Q: The target is an ArsC/Spx/MgsR family protein from Lactococcus.

Target sequence: MTITIYEKPSCNSSKIALRCLDNYNIEYEKLRINSISFKHLVSILKMTECGLDDIVRTQRVPAVLKKKVRKLYSLTLSEALIYLLLNPELLRTPIIFSENKLLVGFNPYEIRKFIPNVYR

Starting minibinder: NELKEFIDLLKDMFFQQLKGLARKFMRKAGEELSEEELARVEASPEALIAYIRKKASEAEAGGGDPSVIKLVKQIIRYHDDFQEFVEEVIREAQ

Backbone model:
Amino acid sequence: MTITIYEKPSCNSSKIALRCLDNYNIEYEKLRINSISFKHLVSILKMTECGLDDIVRTQRVPAVLKKKVRKLYSLTLSEALIYLLLNPELLRTPIIFSENKLLVGFNPYEIRKFIPNVYR
Amino acid sequence: NELKEFIDLLKDMFFQQLKGLARKFMRKAGEELSEEELARVEASPEALIAYIRKKASEAEAGGGDPSVIKLVKQIIRYHDDFQEFVEEVIREAQ
């Protein structure tokens, strides 16, 4: 099972998540959030419970991004996908996923679903 | 092949989103479906959109709540836009 983590260097939650996976010798592919692919974005959205609300920065958003967030939520889903590819800074980090598991943001309890039981 | 797999992924993703929107409608409209009714309505994207279109027609004919009417129309527009989007993806990948 391949685990992928989308991160950015300035994100403390991303650093903590990477450290956690490394501490358990978890094999993963690390990618920059600004390089998010269309296929990955679709795969991530498929696994959300609340759609865009699960992956978009909506809490404590810098003023410069608030206008873009309002624009995003005015779009249809297909338009929003394209807008996110063009404006990946609107996405939360880290985004950690495999074929059937998703975690957006760092959570020390939820990240355990990516760690084999033998290590716990 | 890769195109077919991607189109299926795209459709699966949209189906999950459509289920969420339909459930939001059900809560807002006070729709109370049995487990069996919900399973039939959510069995496929086609069944789900057919349910939504039926509810839109009923609300318009009965002078329903404007906010509920707005939501069902938005869901239909999202669905129709996405169908056109899928067709465009297929055309461009030919």

All structures and binding effects here are computed, not measured. What happens when binder Asp65 goes to Ser?

A: Predicted affinity increases, and Ser65 is carried forward. Neither side chain at this loop position makes steady contact with the target, so the contacts don't explain the gain.

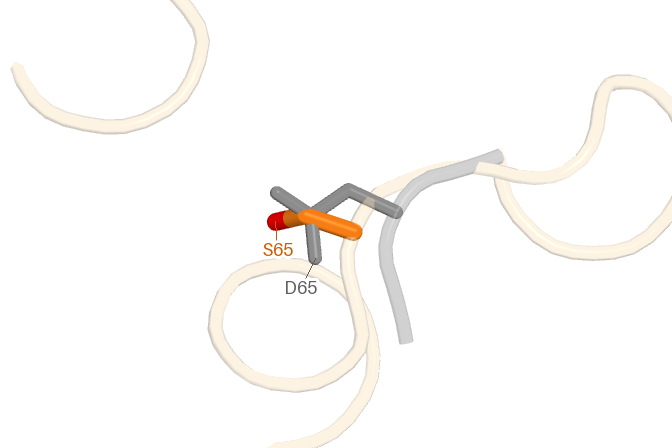
Asp65 to Ser, with the old side chain gray and the new one orange; target residues, blue in these close-ups, are too distant to appear. Only one of the repeated predictions is pictured each time, with dashes for its possible hydrogen bonds; a bond that most other predictions lack is treated as absent in the text.

Q: On that incumbent, what about Gln16 to Trp with Tyr78 to His?

A: The variant underperforms badly in silico and cannot be placed reliably. In the incumbent, Gln16 in helix 1 grazes target Lys46, while Tyr78 in helix 4 lies against target Thr76 and hydrogen-bonds to the backbone of target Leu75. Either tryptophan's bulk or histidine's shorter reach could be responsible.

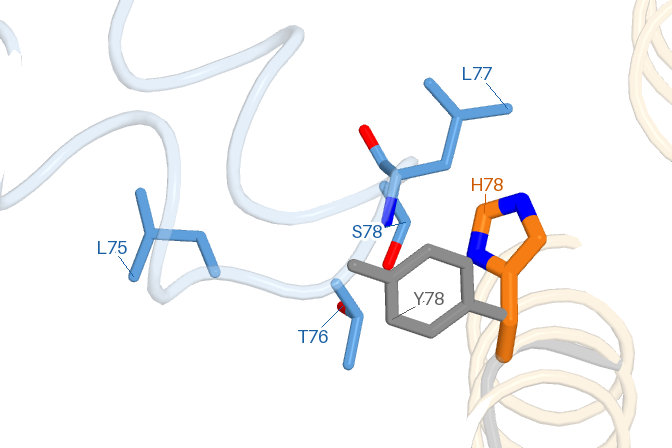
Tyr78 to His, overlaid on the earlier pose, with target Leu75, Thr76, Leu77 and Ser78.

Q: Gly20 to Ala with Gln74 to Arg?

A: The modelled interaction gets stronger, making this the incumbent. Neither original residue has a steady contact. Now Ala20 in helix 1 rests against target Cys50, and Arg74 in helix 4 brushes target Tyr73. Binder Leu10 also reaches target Phe38 and binder Gln16 bonds to the backbone of target Thr48, while binder Phe6 leaves target Lys39. Alanine adds a little nonpolar surface and favors helices more than glycine does, but neither mutation can be credited separately.

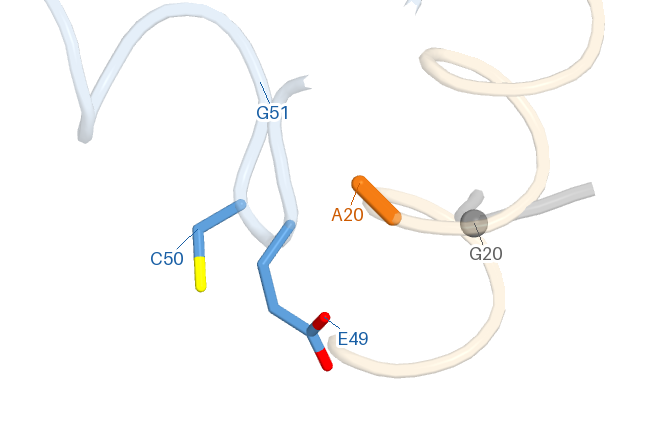
Gly20 to Ala beside target Glu49, Cys50 and Gly51.

Q: Leu9 to Ser with Gln16 to Asn?

A: Predicted affinity is about unchanged, so the incumbent stays. In helix 1, position 9 trades nonpolar contact with target Val42 for a hydrogen bond to target Lys46. Asn16 keeps glutamine's contacts and adds hydrogen bonds to the target's Thr48 side chain and Leu45 and Lys46 backbone. Binder Gln17 reaches target Gly51, but binder Asp12 loses its salt bridge to target Lys46. Gains and losses may cancel.

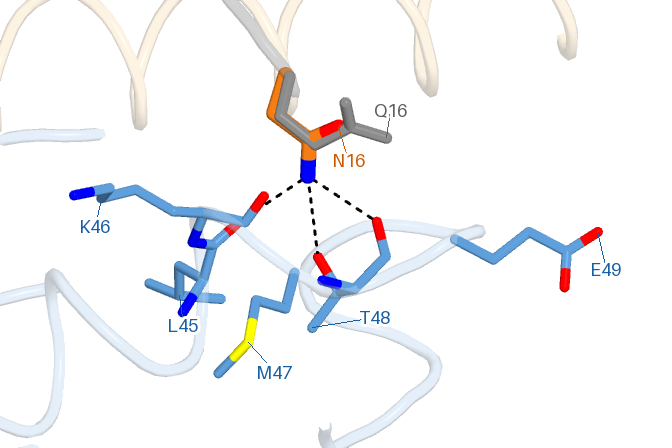
Gln16 to Asn beside target Leu45 through Glu49.

Q: Gln17 to Thr?

A: The modelled interaction gets much weaker, and no dependable pose emerges. From helix 1, Gln17 lies against target Leu45 and Leu77 and hydrogen-bonds to target Thr48 and the Leu45 backbone. Threonine is shorter and branches near the backbone, so it probably cannot reproduce that arrangement.

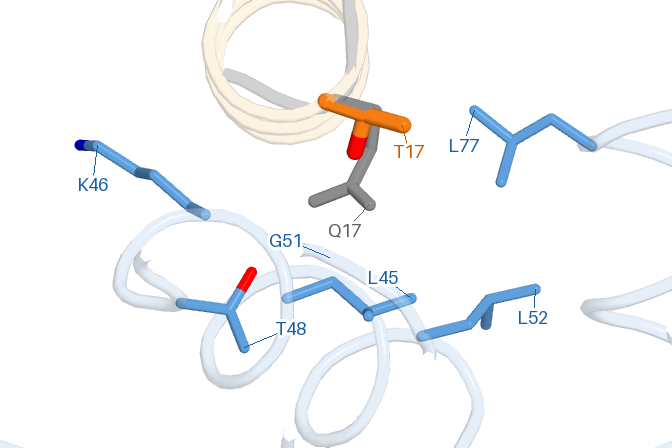
Gln17 to Thr, overlaid on the earlier pose, with target Leu45, Thr48, Leu77 and their neighbors.

Q: Gln17 to Glu with Phe85 to Tyr?

A: Predicted affinity decreases sharply, and the binder's placement is uncertain. Glutamate matches glutamine's length, but is charged and cannot donate a hydrogen bond to a backbone carbonyl. Tyrosine adds a hydroxyl to the helix 4 ring that sits against target Phe38 and Ser78. Either could disturb the fit.

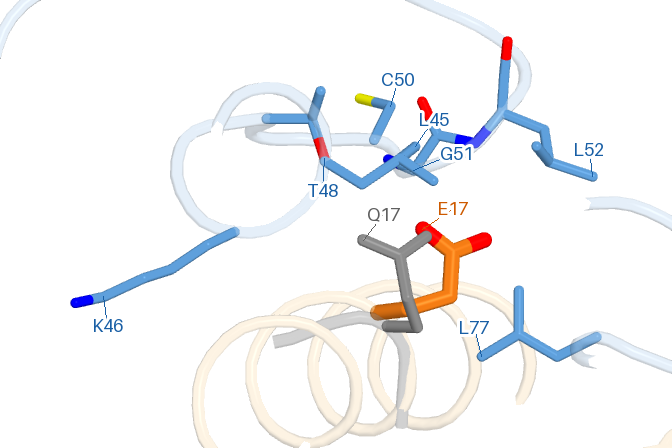
Gln17 to Glu, overlaid on the earlier pose, with target Leu45, Thr48, Leu77 and their neighbors.

Q: Asp81 to Glu?

A: This underperforms by a wide margin in silico, without a trustworthy pose. Asp81 in helix 4 nestles against target Thr76 and hydrogen-bonds to it and to target Ser78. The charge is unchanged, which suggests that the extra methylene carries the carboxylate past those partners.

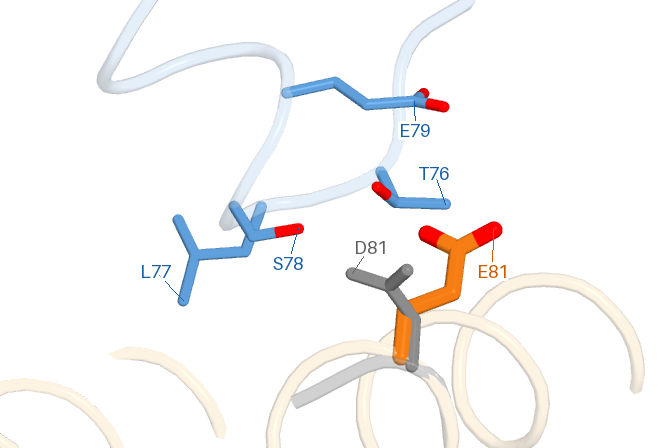
Asp81 to Glu, overlaid on the earlier pose, with target Thr76 through Glu79.

Q: Arg77 to Tyr with Phe85 to Val?

A: The modelled interaction becomes far weaker. Tyr77 in helix 4 touches target Thr76, as arginine does. Val85, however, loses target Phe38 and only skims target Ser78. The missing ring is a plausible cause, though the pairing leaves that open.

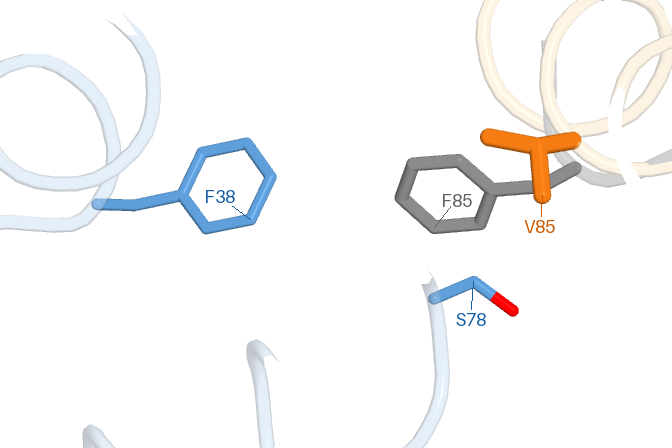
Phe85 to Val beside target Phe38 and Ser78.

Q: Asp12 to Asn with Phe85 to Leu?

A: There is a large decrease in predicted affinity, and no reliable pose. Neutral asparagine cannot make the salt bridge from helix 1 to target Lys46. Leucine stays hydrophobic but lacks the flat ring that meets target Phe38. Both losses may contribute.

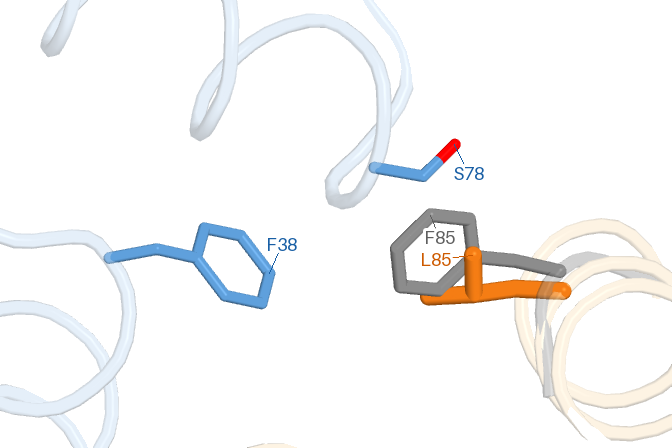
Phe85 to Leu, overlaid on the earlier pose, with target Phe38 and Ser78.

Q: Phe14 to Tyr with Tyr78 to Pro?

A: In silico, the pair greatly underperforms. Phe14 in helix 1 sits against target Leu77, which Tyr14 hardly reaches. Tyr78 covers target Thr76 and Leu77, whereas Pro78 merely grazes Thr76. Binder Gln17 also loses its packing with target Leu45, and binder Phe85 with target Phe38. Proline may distort helix 4, though its effect isn't isolated.

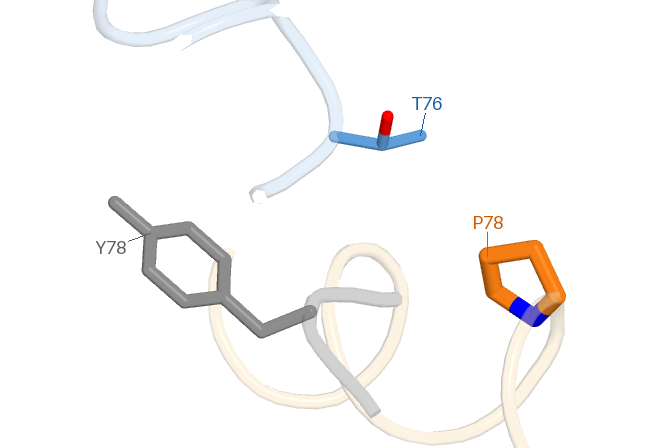
Tyr78 to Pro beside target Thr76, with the old binder overlaid on the new pose.

Q: Gln16 to Asn alone?

A: Predicted affinity decreases steeply. Asn16 again keeps glutamine's contacts with target Lys46 and the Thr48 backbone and adds the same hydrogen bonds as before, so the contacts don't explain the loss. The earlier variant with Ser9 holds level, suggesting that the effect depends on the surrounding sequence.

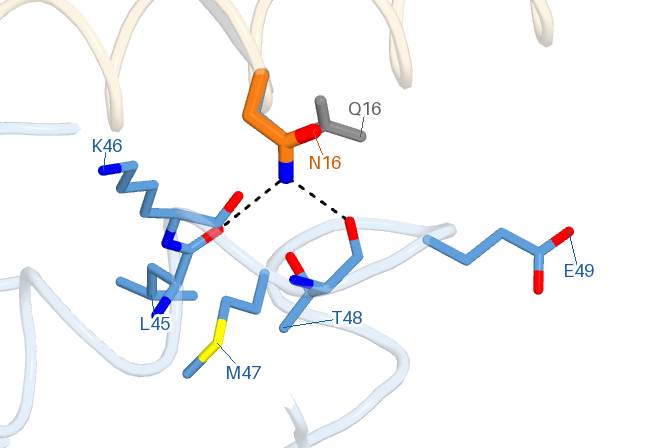
Gln16 to Asn as a single mutation, beside target Leu45 through Glu49.

Q: Gln16 to His with Asp81 to Glu?

A: The variant falls far short of the incumbent in silico, and its pose is doubtful. Histidine puts a rigid ring where glutamine reaches the backbone of target Thr48. But Glu81 alone already gives a large predicted loss, so this says little about His16.

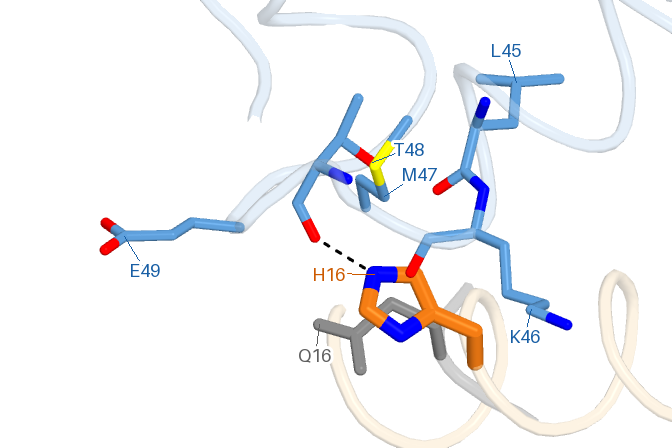
Gln16 to His beside target Leu45 through Glu49.

Q: Phe14 to His?

A: A much weaker modelled interaction results, with no convincing placement. Phenylalanine lies against target Leu77, and histidine's rigid, polar ring may fit poorly beside that leucine or within the binder itself.

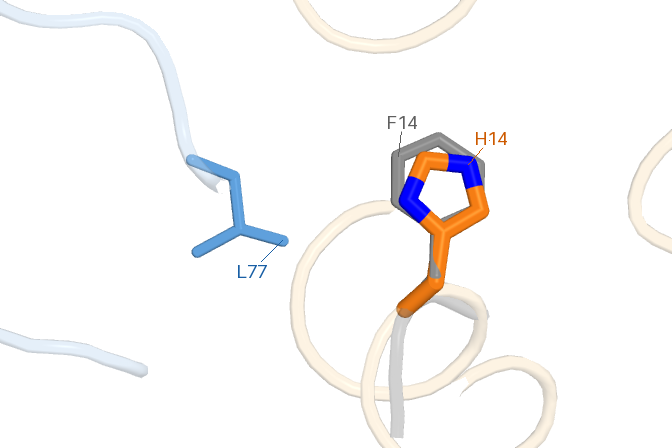
Phe14 to His, overlaid on the earlier pose, with target Leu77.

Q: Leu9 to Met with Tyr78 to Gln?

A: Predicted affinity decreases greatly. Met9 keeps target Val42 and reaches target Lys39. Gln78 stays against target Thr76 but swaps packing with target Leu77 for a hydrogen bond to its backbone. That bond may be poor compensation for an aromatic surface, although methionine could also be at fault.

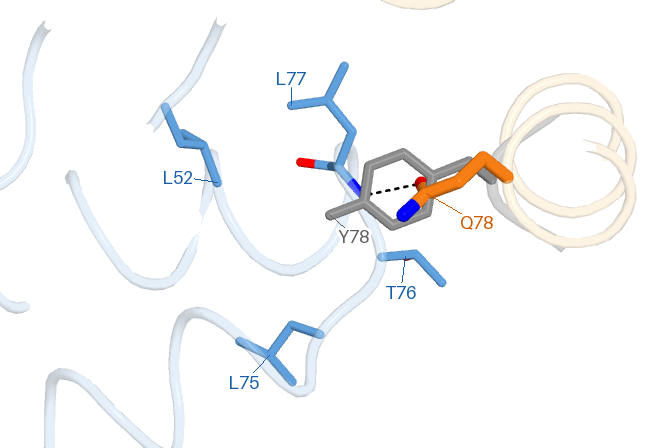
Tyr78 to Gln beside target Leu52, Leu75, Thr76 and Leu77.

Q: Phe14 to Gln with Lys73 to Gly?

A: This variant outperforms the incumbent in silico and replaces it. Gln14 still lies against target Leu77, perhaps because a flexible chain can offer its methylenes while turning its polar tip away. Position 73 in helix 4 has no steady target contact before or after. Elsewhere, binder Met13 reaches target Leu81, binder Lys24 forms a salt bridge with target Asp53, and binder Arg74 settles against target Tyr73. The binder may be seating better, through either mutation or both.

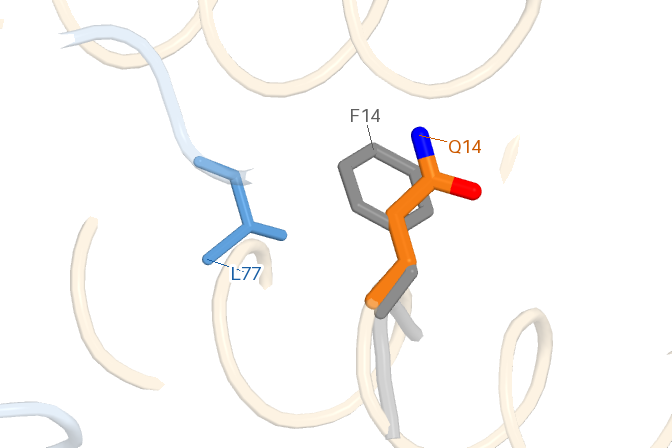
Phe14 to Gln beside target Leu77.

Q: On this incumbent, what about Tyr78 to Leu with Phe85 to Ser?

A: The modelled interaction gets far weaker, and the pose is unresolved. Helix 4 loses the ring against target Thr76 and Leu77 as well as the ring against target Phe38 and Ser78. The smaller replacements probably leave that surface poorly covered.

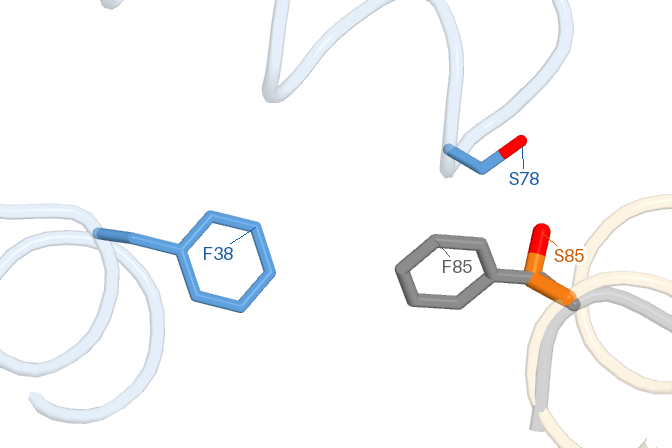
Phe85 to Ser, overlaid on the earlier pose, with target Phe38 and Ser78.

Q: Gln16 to Tyr with Phe82 to Ser?

A: Predicted affinity decreases drastically, with no credible pose. Phe82 in helix 4 covers target Leu77, Ser78 and Leu81, a largely nonpolar patch that serine is too small to fill. Tyrosine may also be too bulky for glutamine's place by target Lys46 and Thr48.

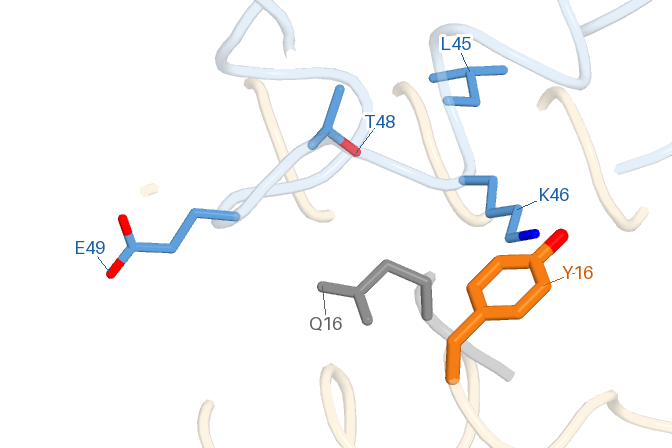
Gln16 to Tyr, overlaid on the earlier pose, with target Leu45, Lys46, Thr48 and Glu49.

Q: Phe6 to Arg with Gln17 to Val?

A: The pair performs about as well as the incumbent in silico and is not carried forward. Arg6 in helix 1 gives up phenylalanine's contact with target Phe38. Val17 keeps only target Leu45, losing contact with target Gly51 and Leu77 and the hydrogen bonds to target Thr48 and the Leu45 and Leu52 backbone. Binder Met13 also leaves target Leu81. The contacts don't explain this tolerance. Valine's nonpolar surface may serve where similarly shaped threonine does not, but the rest of the sequence differs too.

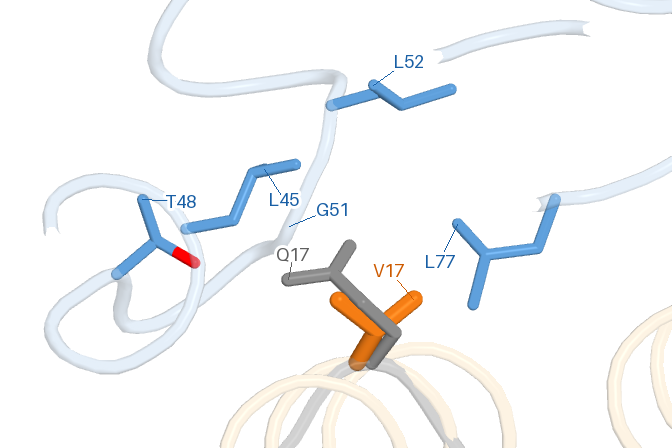
Gln17 to Val beside target Leu45, Thr48, Gly51, Leu52 and Leu77.

Q: Phe6 to Ala with Ala20 to Leu?

A: The variant underperforms heavily in silico. Ala6 loses target Phe38, while Leu20 touches target Glu49 as well as Cys50. Binder Tyr78 regains its bond to the backbone of target Leu75, but binder Met13, Gln14 and Gln16 lose their links to target Leu81, Leu77 and the Thr48 backbone, respectively. Since the Arg6 variant also loses Phe38 yet holds level, leucine may be pushing helix 1 out of place, though this pair cannot establish that.

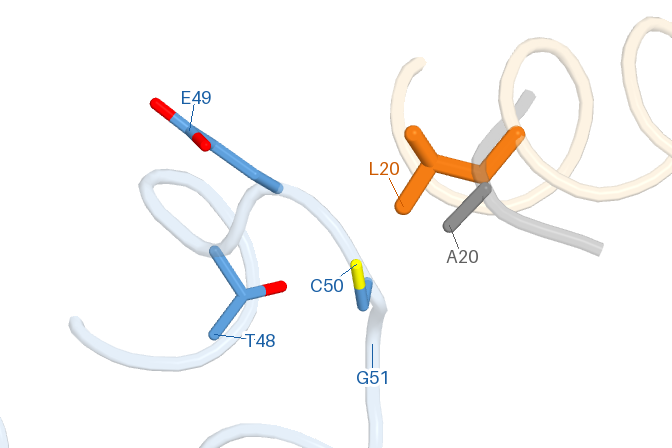
Ala20 to Leu beside target Thr48 through Gly51.

Q: Which design is best overall?

A: The last incumbent, which carries Phe14 to Gln, Gly20 to Ala, Asp65 to Ser, Lys73 to Gly and Gln74 to Arg. It far outperforms the starting design in silico, and its interface is predicted with confidence.

Final sequence: NELKEFIDLLKDMQFQQLKALARKFMRKAGEELSEEELARVEASPEALIAYIRKKASEAEAGGGSPSVIKLVGRIIRYHDDFQEFVEEVIREAQ

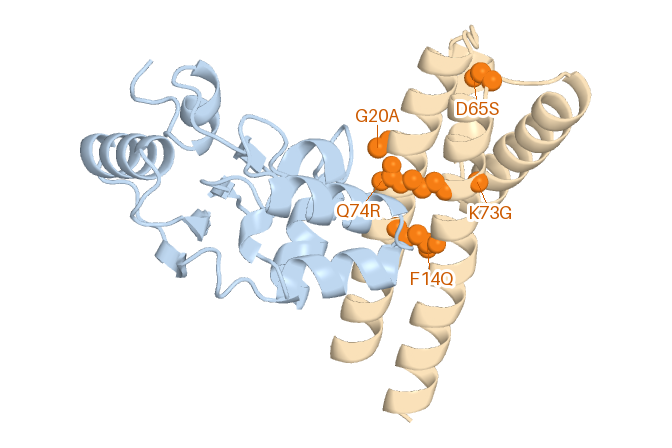
The final complex, with the target pale blue, the binder pale orange and side chains that differ from the start as orange spheres.

Q: What does this target want from a binder?

A: The predictions favor nonpolar coverage of the target's Phe38, Val42, Leu45, Leu77 and Leu81. Binder Leu9, Leu10 and Met13 supply it from helix 1, and Tyr78, Phe82 and Phe85 from helix 4. Every variant replacing one of those helix 4 rings does much worse in silico, though always alongside another mutation.

Around that patch, they favor polar side chains of the right length: binder Asp81 by target Thr76, Gln16 by target Thr48, and Gln17 reaching the target's Leu45 and Leu52 backbone, although Val17 is tolerated alongside Arg6. The best design also pairs binder Asp12 with target Lys46 and binder Lys24 with target Asp53, sets a small Ala20 against target Cys50, and shows that Gln14 can stand in for a ring beside target Leu77.

The clearest things to avoid are binder His14, Thr17, Glu81 and, on its own, Asn16, each of which greatly decreases predicted affinity as a single mutation. Bulky residues at binder positions 16 and 20 and proline at 78 are also suspect, and extra hydrogen bonds alone do not guarantee a stronger modelled interaction.